# Designing a minibinder against a clostridial CinA family protein

The target is a CinA family protein from Clostridia, possibly a single domain of it. The binder is a 68-residue minibinder.

Target sequence: MCGTLPCSKRKRGKHVTLEELCPLVIARARERHVTLGTAESLTGGMICSSLVGVSGASEVLLGGVCSYAESVKHRLLGVPQEIIDTVGVVSAPCASAMAEGARHALGCDVAVSATGVAGPGGGTMETPVGTVFLGIATPLQTCVEECHFEGDRRSVRRQSVEKALQMILQSI

Starting binder: MRRPRIALPLLSEGGSRVVLYIPPAHVDLIRHNGRLAIRAYRAYSDEGIIYYVPRKYDREYRRLLRRR

Folding the sequences together gives this model.
Amino acid sequence: MCGTLPCSKRKRGKHVTLEELCPLVIARARERHVTLGTAESLTGGMICSSLVGVSGASEVLLGGVCSYAESVKHRLLGVPQEIIDTVGVVSAPCASAMAEGARHALGCDVAVSATGVAGPGGGTMETPVGTVFLGIATPLQTCVEECHFEGDRRSVRRQSVEKALQMILQSI
Amino acid sequence: MRRPRIALPLLSEGGSRVVLYIPPAHVDLIRHNGRLAIRAYRAYSDEGIIYYVPRKYDREYRRLLRRR
């Protein structure tokens, strides 16, 4: 029961919960014959784990990389060390490189990435607590969205997972 | 296609900052709701996602893409 929705009431439709998103992602990926992968940091594997919870996920979900340490982002996902040393891991370039790296390492068609500051510590003026970069890499392009989520550590991580799933749906 | 991807700072419909990493040849520059925008094609659908060009960069984006 994390916090409330933002005051903005602009609605295309309703808020789709995590429980509703996961089956939709898997069903659409199966329908479109698209394979999925994840590159996770702050979410700790929750994107991949949530998708695994859907019956039939193994047909489309190839796996995920939980690149929690900076060195693992470089070693397993091929994030250029220059990105890590300059703009850092909470950044659009890093989220893009993570998503592209997961596509390569896992051999999937589409990969989503998540890197950010779940809190309560670790924020800066430039990337305050709740700042999350979510990337999605497809054969056509990679897109990174900068999000600023409200709430505690658990809520920031959950909102990141929900947004990642929404981005997958928008891309397939 | 051998051209590297370029990084395009854009805005989502909801106003979030977005960076699109795309080969220049794939950029689909359009007008949408009276604003300059890029249609980003979904990999497995004919539909596109609309991202707005920040108004302060209108001329820069037009210049970038005229070389096609």

The site centres on a target strand running from Q141 to E146. Around it lie helix residues R32, A92, S96, E100 and Q170, and a largely nonpolar patch formed by V34, V110, P139, L140 and I172.

All structures here are computed, so every effect on binding is a prediction rather than a measurement.

In the starting model, the binder's second strand pairs with the target strand through the backbones of R17, V19 and Y21. A binder loop spanning Y41 to Y44 reaches toward the nonpolar patch. Each round makes replacements in the incumbent, the best design so far, and is compared with it.

## Round 1: R42Y

Q: What happens when tyrosine replaces the binder's loop arginine at 42?

A: R42Y is predicted to impair binding greatly. The arginine lies against target Q170 and hydrogen-bonds to its backbone, whereas the variant has no reliable docked arrangement. A rigid ring may fit poorly where a flexible chain can adapt. The starting design stays.

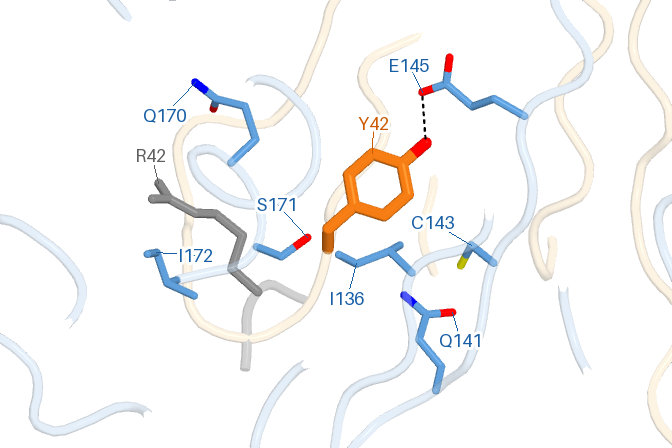
R42Y near target Q141, Q170, S171 and I172, with the old side chain gray, the new one orange and target residues blue. Each close-up shows one of several predicted models, with close polar atoms joined by dashes; the text counts only contacts that most of the models share.

## Round 2: I49L

Q: How does leucine compare with isoleucine at 49, in the binder's fifth strand?

A: Predicted affinity increases. Both side chains rest against target Q170, so the contacts offer no clear explanation, although moving the branch point could ease the local fit. I49L enters the incumbent.

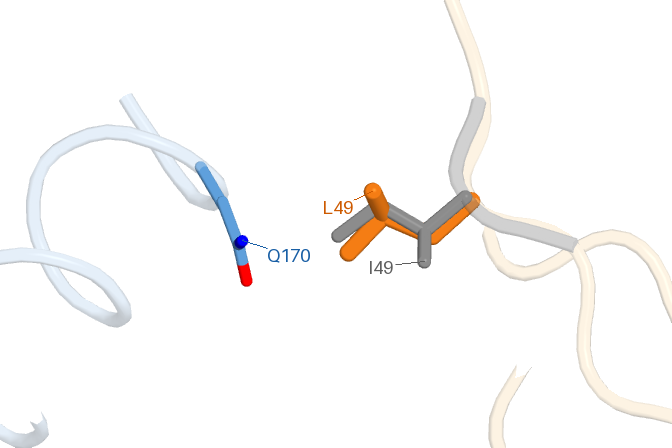
I49L beside target Q170.

## Round 3: V18W

Q: What does tryptophan do at 18, in the binder's pairing strand?

A: The variant is expected to be a much weaker binder and is dropped. V18 sits against target E145, between binder residues that make backbone hydrogen bonds. With tryptophan, no convincing complex emerges, perhaps because the large ring obstructs strand pairing.

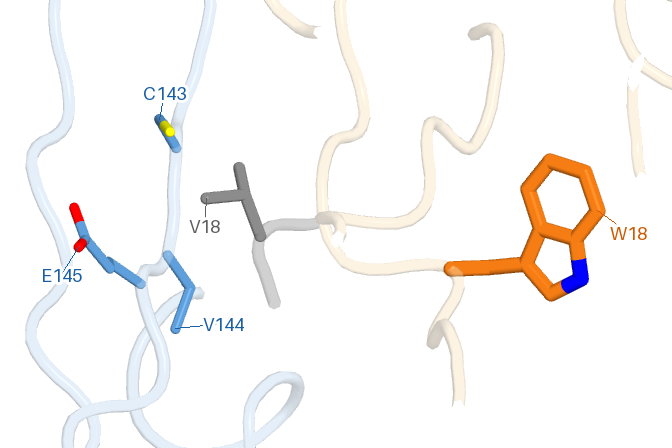
V18W, laid onto the earlier design's pose, with target C143, V144 and E145.

## Round 4: V18Y/Y44I

Q: How does the binder fare with tyrosine at strand position 18 and isoleucine at loop position 44?

A: It ranks far lower, leaving the incumbent in place. Before the change, binder V18 meets target E145, while binder Y44 covers target V34, V110, P139 and I172. Afterward, the pose is uncertain. Crowding at 18 would agree with round 3, but reduced coverage at 44 could also contribute.

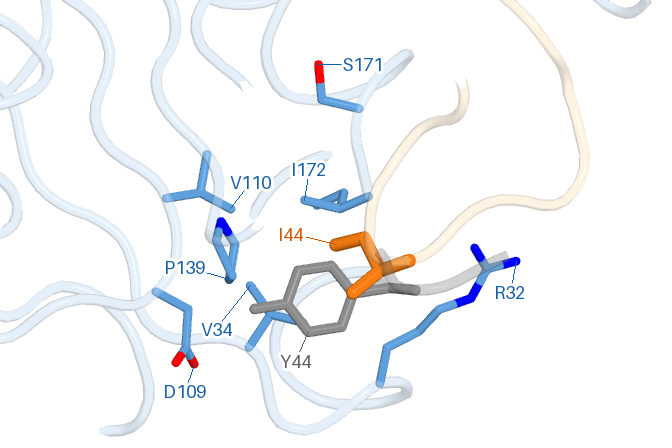
Y44I among target R32, V34, V110, P139 and I172.

## Round 5: Y51F

Q: What follows from removing the hydroxyl of Y51, in the binder's fifth strand?

A: Predicted affinity is essentially unchanged. Either ring lies against target C143, suggesting that the hydroxyl adds little to this nonpolar contact. The incumbent keeps tyrosine.

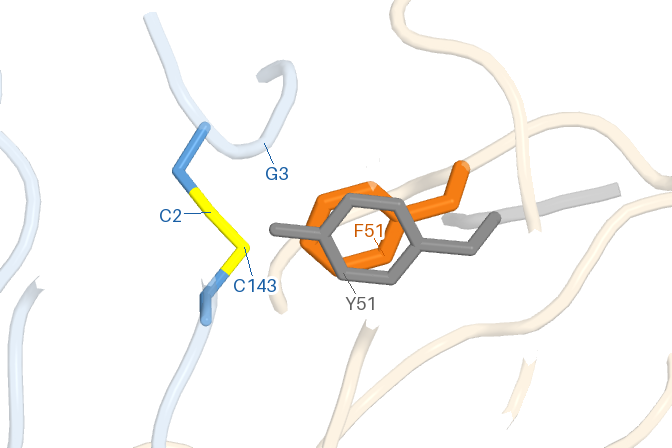
Y51F near target C2, G3 and C143.

## Round 6: R42Q

Q: What is the effect of glutamine at binder loop position 42?

A: R42Q is predicted to improve binding and is carried forward. In the incumbent, the arginine hydrogen-bonds to the backbone of target Q170 and I172, but also brings its positive charge near target R28 and R32. Glutamine only grazes target L140, Q141, Q170 and S171.

Relief of repulsion plausibly outweighs the lost hydrogen bonds. Tyrosine is also neutral and fares badly in round 1, so size and flexibility probably matter too.

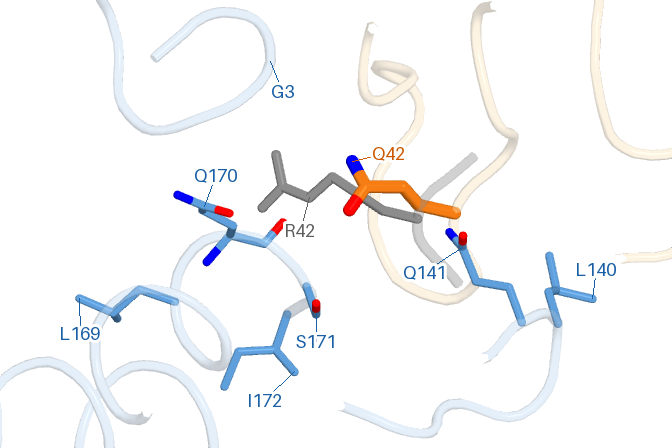
R42Q with target L140, Q141, Q170, S171 and I172.

## Round 7: Y41R

Q: How does arginine perform at the neighbouring binder loop position, 41?

A: The variant ranks about level with the incumbent and is not adopted. The backbone hydrogen bond from binder Y41 to target Q141 disappears, while the arginine settles against target L140. One contact may compensate for the other.

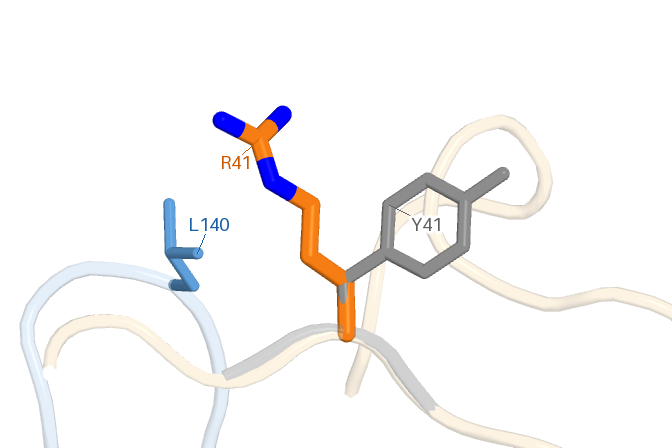
Y41R beside target L140.

## Round 8: E13K/L20Y

Q: What comes of lysine at binder loop position 13 together with tyrosine at strand position 20?

A: The pair is predicted to bind far more weakly and is discarded. Binder E13 has no persistent target contact, while binder L20 nestles against target Q141 and C143. The variant cannot be placed with confidence. An oversized ring in the pairing strand is a plausible cause, but the charge reversal cannot be excluded.

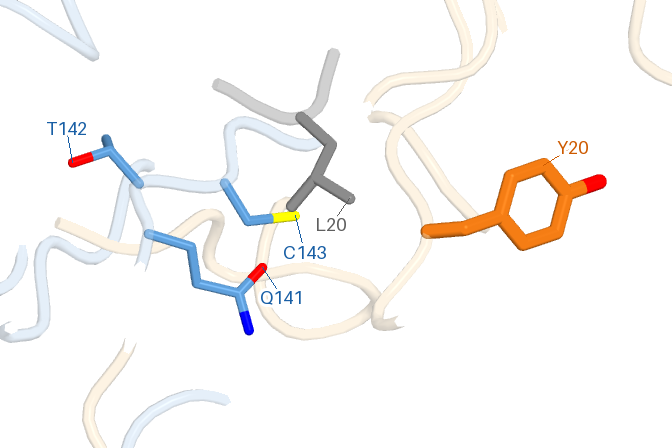
L20Y, laid onto the earlier design's pose, with target Q141, T142 and C143.

## Round 9: S12E/E13Y

Q: What if the binder takes glutamate at 12, in its first strand, and tyrosine at 13?

A: Predicted affinity decreases sharply, so the incumbent stands. Binder S12 lightly touches target E145, but E12 finds no lasting partner. Y13, unlike the glutamate it replaces, brushes target Q170.

The binder shifts: its Y21 gains contact with target V144, while its R17 and Y51 lose their packing against target E146 and C143. That displacement may explain the loss, though neither replacement can be singled out.

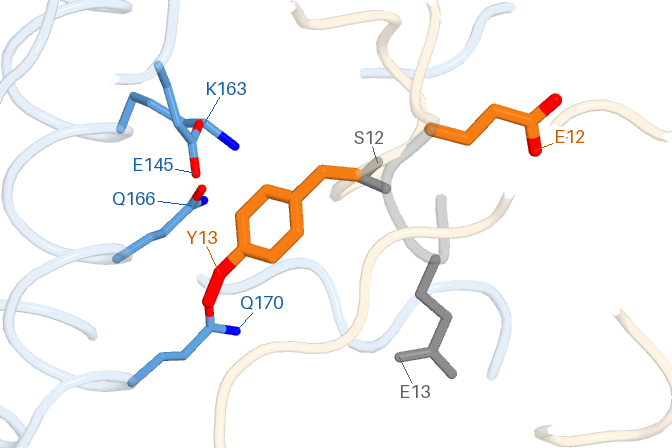
S12E/E13Y, with the old binder laid onto the new pose, near target E145, K163, Q166 and Q170.

## Round 10: S12D

Q: What does aspartate alone do at binder position 12?

A: The variant is expected to be a weaker binder and is set aside. D12 contacts target M1 but places a negative charge near target E145, which the serine merely brushes. Binder S16 loses its hydrogen bond to E145, although binder Y21 gains contact with target V144. Repulsion is a reasonable inference, consistent with the other acidic replacement here in round 9.

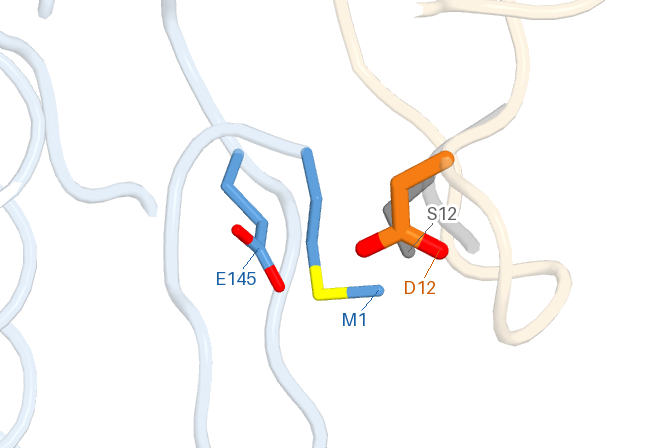
S12D with target M1 and E145.

## Round 11: S45D

Q: How does aspartate fare at binder loop position 45?

A: S45D ranks lower and is not kept. Neither side chain holds a target contact. The backbone hydrogen bond from binder Y41 to target Q141 is lost, but round 7 tolerates that loss, so the cause remains unclear.

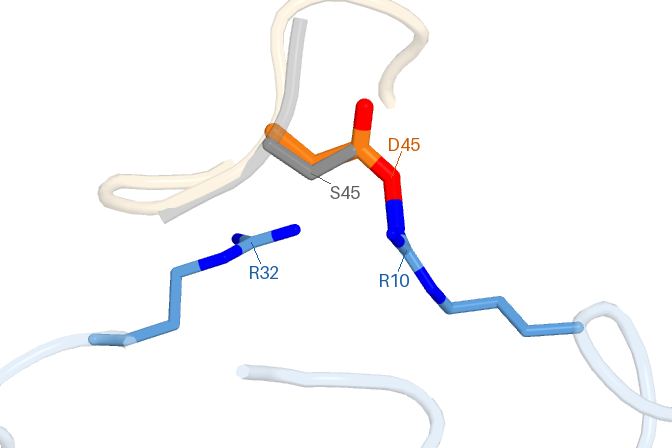
S45D near target R10 and R32.

## Round 12: I6V/P23R

Q: What results from valine at 6, in the binder's first strand, with arginine at loop position 23?

A: This design is predicted to bind more tightly and becomes the incumbent. Position 6 makes no sustained target contact before or after, and R23 gives up the proline's faint contact with target L140. The contacts do not explain the gain, and neither replacement can take individual credit.

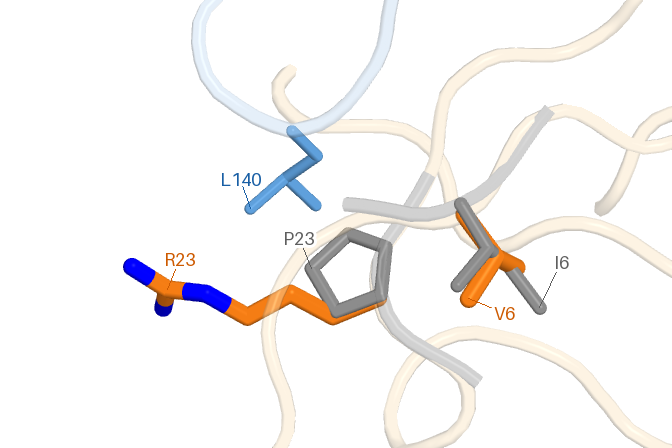
I6V/P23R, with target L140.

## Round 13: A40S

Q: What does adding a hydroxyl at 40, in the binder's fourth strand, do?

A: Predicted binding stays about the same. Alanine just reaches target Q141, whereas serine hydrogen-bonds to it. Binder Q42 also gains a hydrogen bond to Q141, while binder Y41 loses its own. The amide appears to exchange partners without net benefit, and alanine stays.

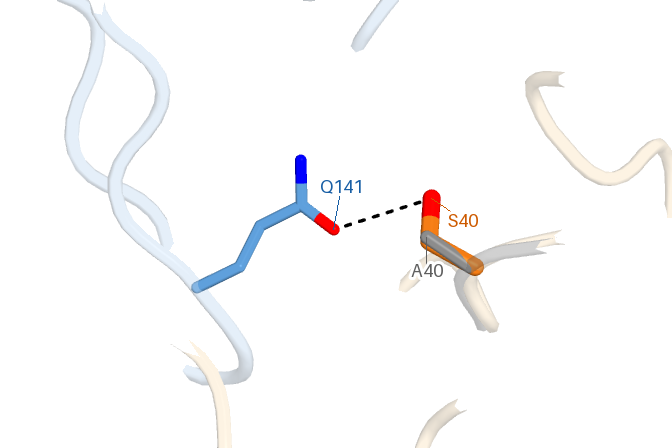
A40S beside target Q141.

## Round 14: L20I

Q: How does isoleucine compare with leucine at 20, in the binder's pairing strand?

A: The two are expected to bind similarly. Both fit against target Q141 and C143, suggesting that this spot accepts a medium aliphatic side chain with either branching pattern. Leucine is retained.

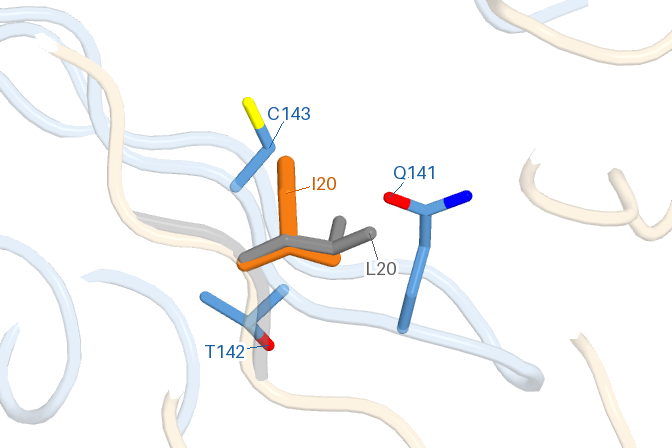
L20I with target Q141, T142 and C143.

## Round 15: L49I

Q: What happens when binder position 49 returns to isoleucine?

A: The ranking hardly moves, and L49 stays. Both residues now only skim target Q170, and binder Q42 takes over from Y41 in hydrogen bonding to target Q141. Leucine's advantage in round 2 therefore seems to depend on the surrounding sequence.

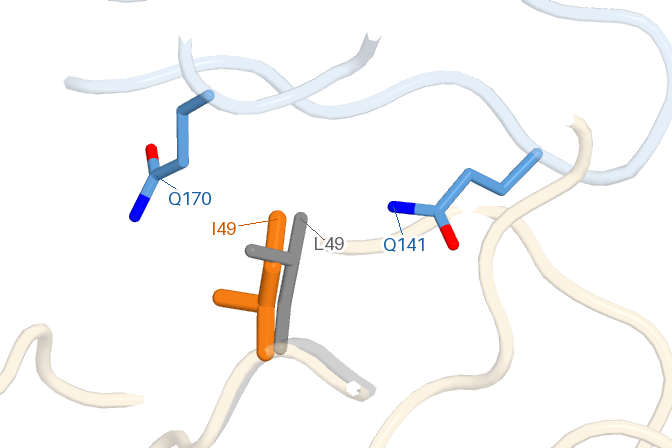
L49I near target Q141 and Q170.

## Round 16: Y44W

Q: What is the effect of a larger ring at binder loop position 44?

A: Predicted affinity holds steady. Tryptophan preserves the backbone hydrogen bond to target R32 and the packing against target V34, V110, P139 and I172, and also reaches target D109. Binder Q42 gains a hydrogen bond to the target's Q170 backbone. The patch apparently accommodates either ring without rewarding extra size, so Y44 remains.

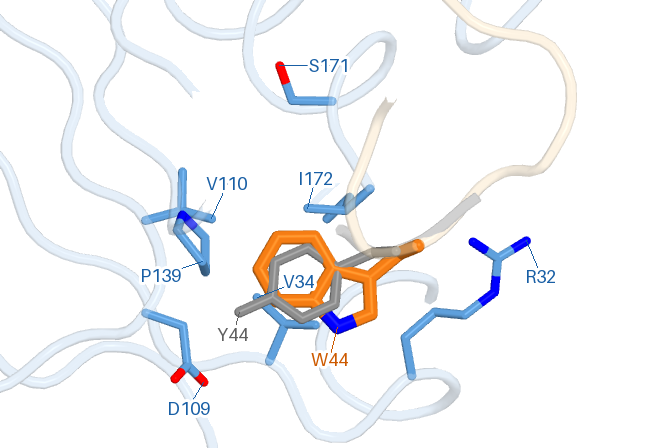
Y44W among target R32, V34, D109, V110, P139 and I172.

## Round 17: L49V

Q: What follows from shortening binder residue 49 to valine?

A: No appreciable change in binding is predicted. The marginal contact with target Q170 vanishes, as does the hydrogen bond from binder Y41 to target Q141. Neither seems essential in this background, and the incumbent is unchanged.

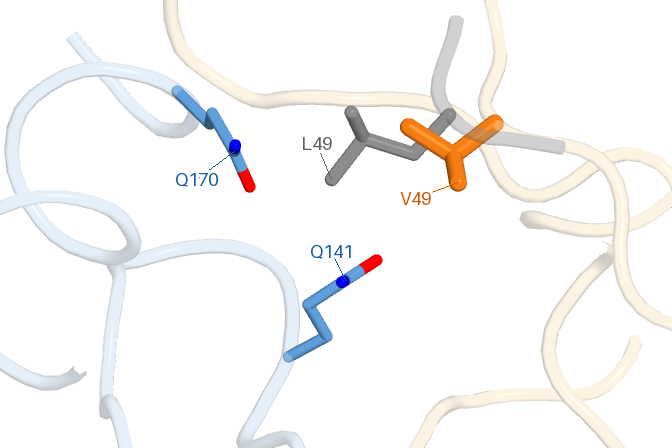
L49V near target Q141 and Q170.

## Round 18: I22T

Q: How does polar threonine perform at 22, in the binder's pairing strand?

A: I22T ranks alongside the incumbent and is not taken up. Threonine keeps isoleucine's packing against target Q141 and adds a hydrogen bond to it. Binder H26 gains a hydrogen bond to the target's L140 backbone, but binder R5 loses its contacts with target P139 and Q141. These changes may cancel.

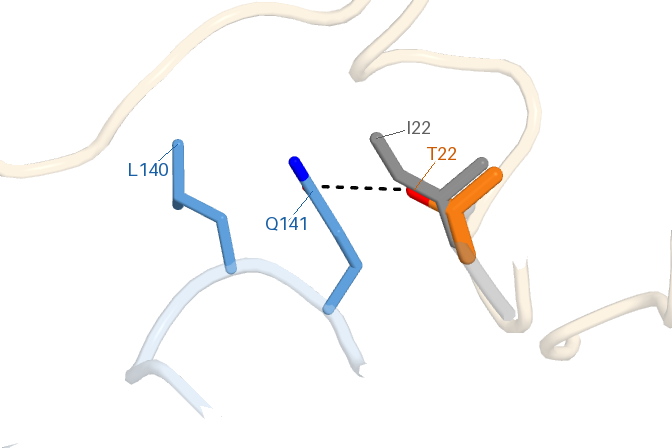
I22T with target L140 and Q141.

## The resulting design

The best design is the incumbent from round 12, carrying I6V/P23R/R42Q/I49L. It ranks far higher than the start, and its interface is modelled with confidence.

Final binder: MRRPRVALPLLSEGGSRVVLYIRPAHVDLIRHNGRLAIRAYQAYSDEGLIYYVPRKYDREYRRLLRRR

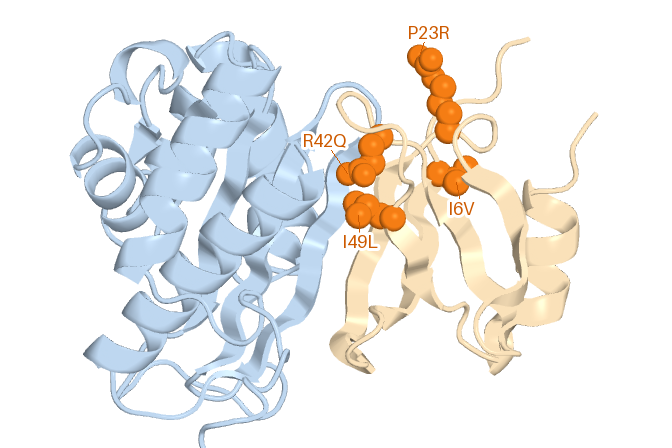
The final complex, with the target pale blue, the binder pale orange and side chains that differ from the start as orange spheres.

## What this target wants from a binder

The predictions favor a binder strand paired with the target's, joining the backbones of binder R17, V19 and Y21 to target E146, V144 and T142. Binder R5 and R17 add salt bridges to target E100 and E146, and binder S16 hydrogen-bonds to target E145. These positions are never varied, so their importance is inferred from the models.

Along the pairing strand, the predictions favor compact valine at binder position 18, leucine or isoleucine at 20, and isoleucine or threonine at 22. Outside it, tyrosine or tryptophan at 44 suits the target's nonpolar patch, and tyrosine or phenylalanine at 51 covers target C143. At binder position 42, neutral, flexible glutamine does better than either arginine or tyrosine. Position 49 ultimately tolerates leucine, isoleucine or valine, and I6V/P23R is supported only as a pair.

The predictions argue against large rings at binder positions 18 and 42, and possibly 20. They also disfavor like charges facing the target's, whether positive near its R28 and R32 or negative near its E145, as well as aspartate at binder position 45. Extra hydrogen bonds to target Q141 bring no predicted gain in the variants tried, where they come with the loss of other contacts.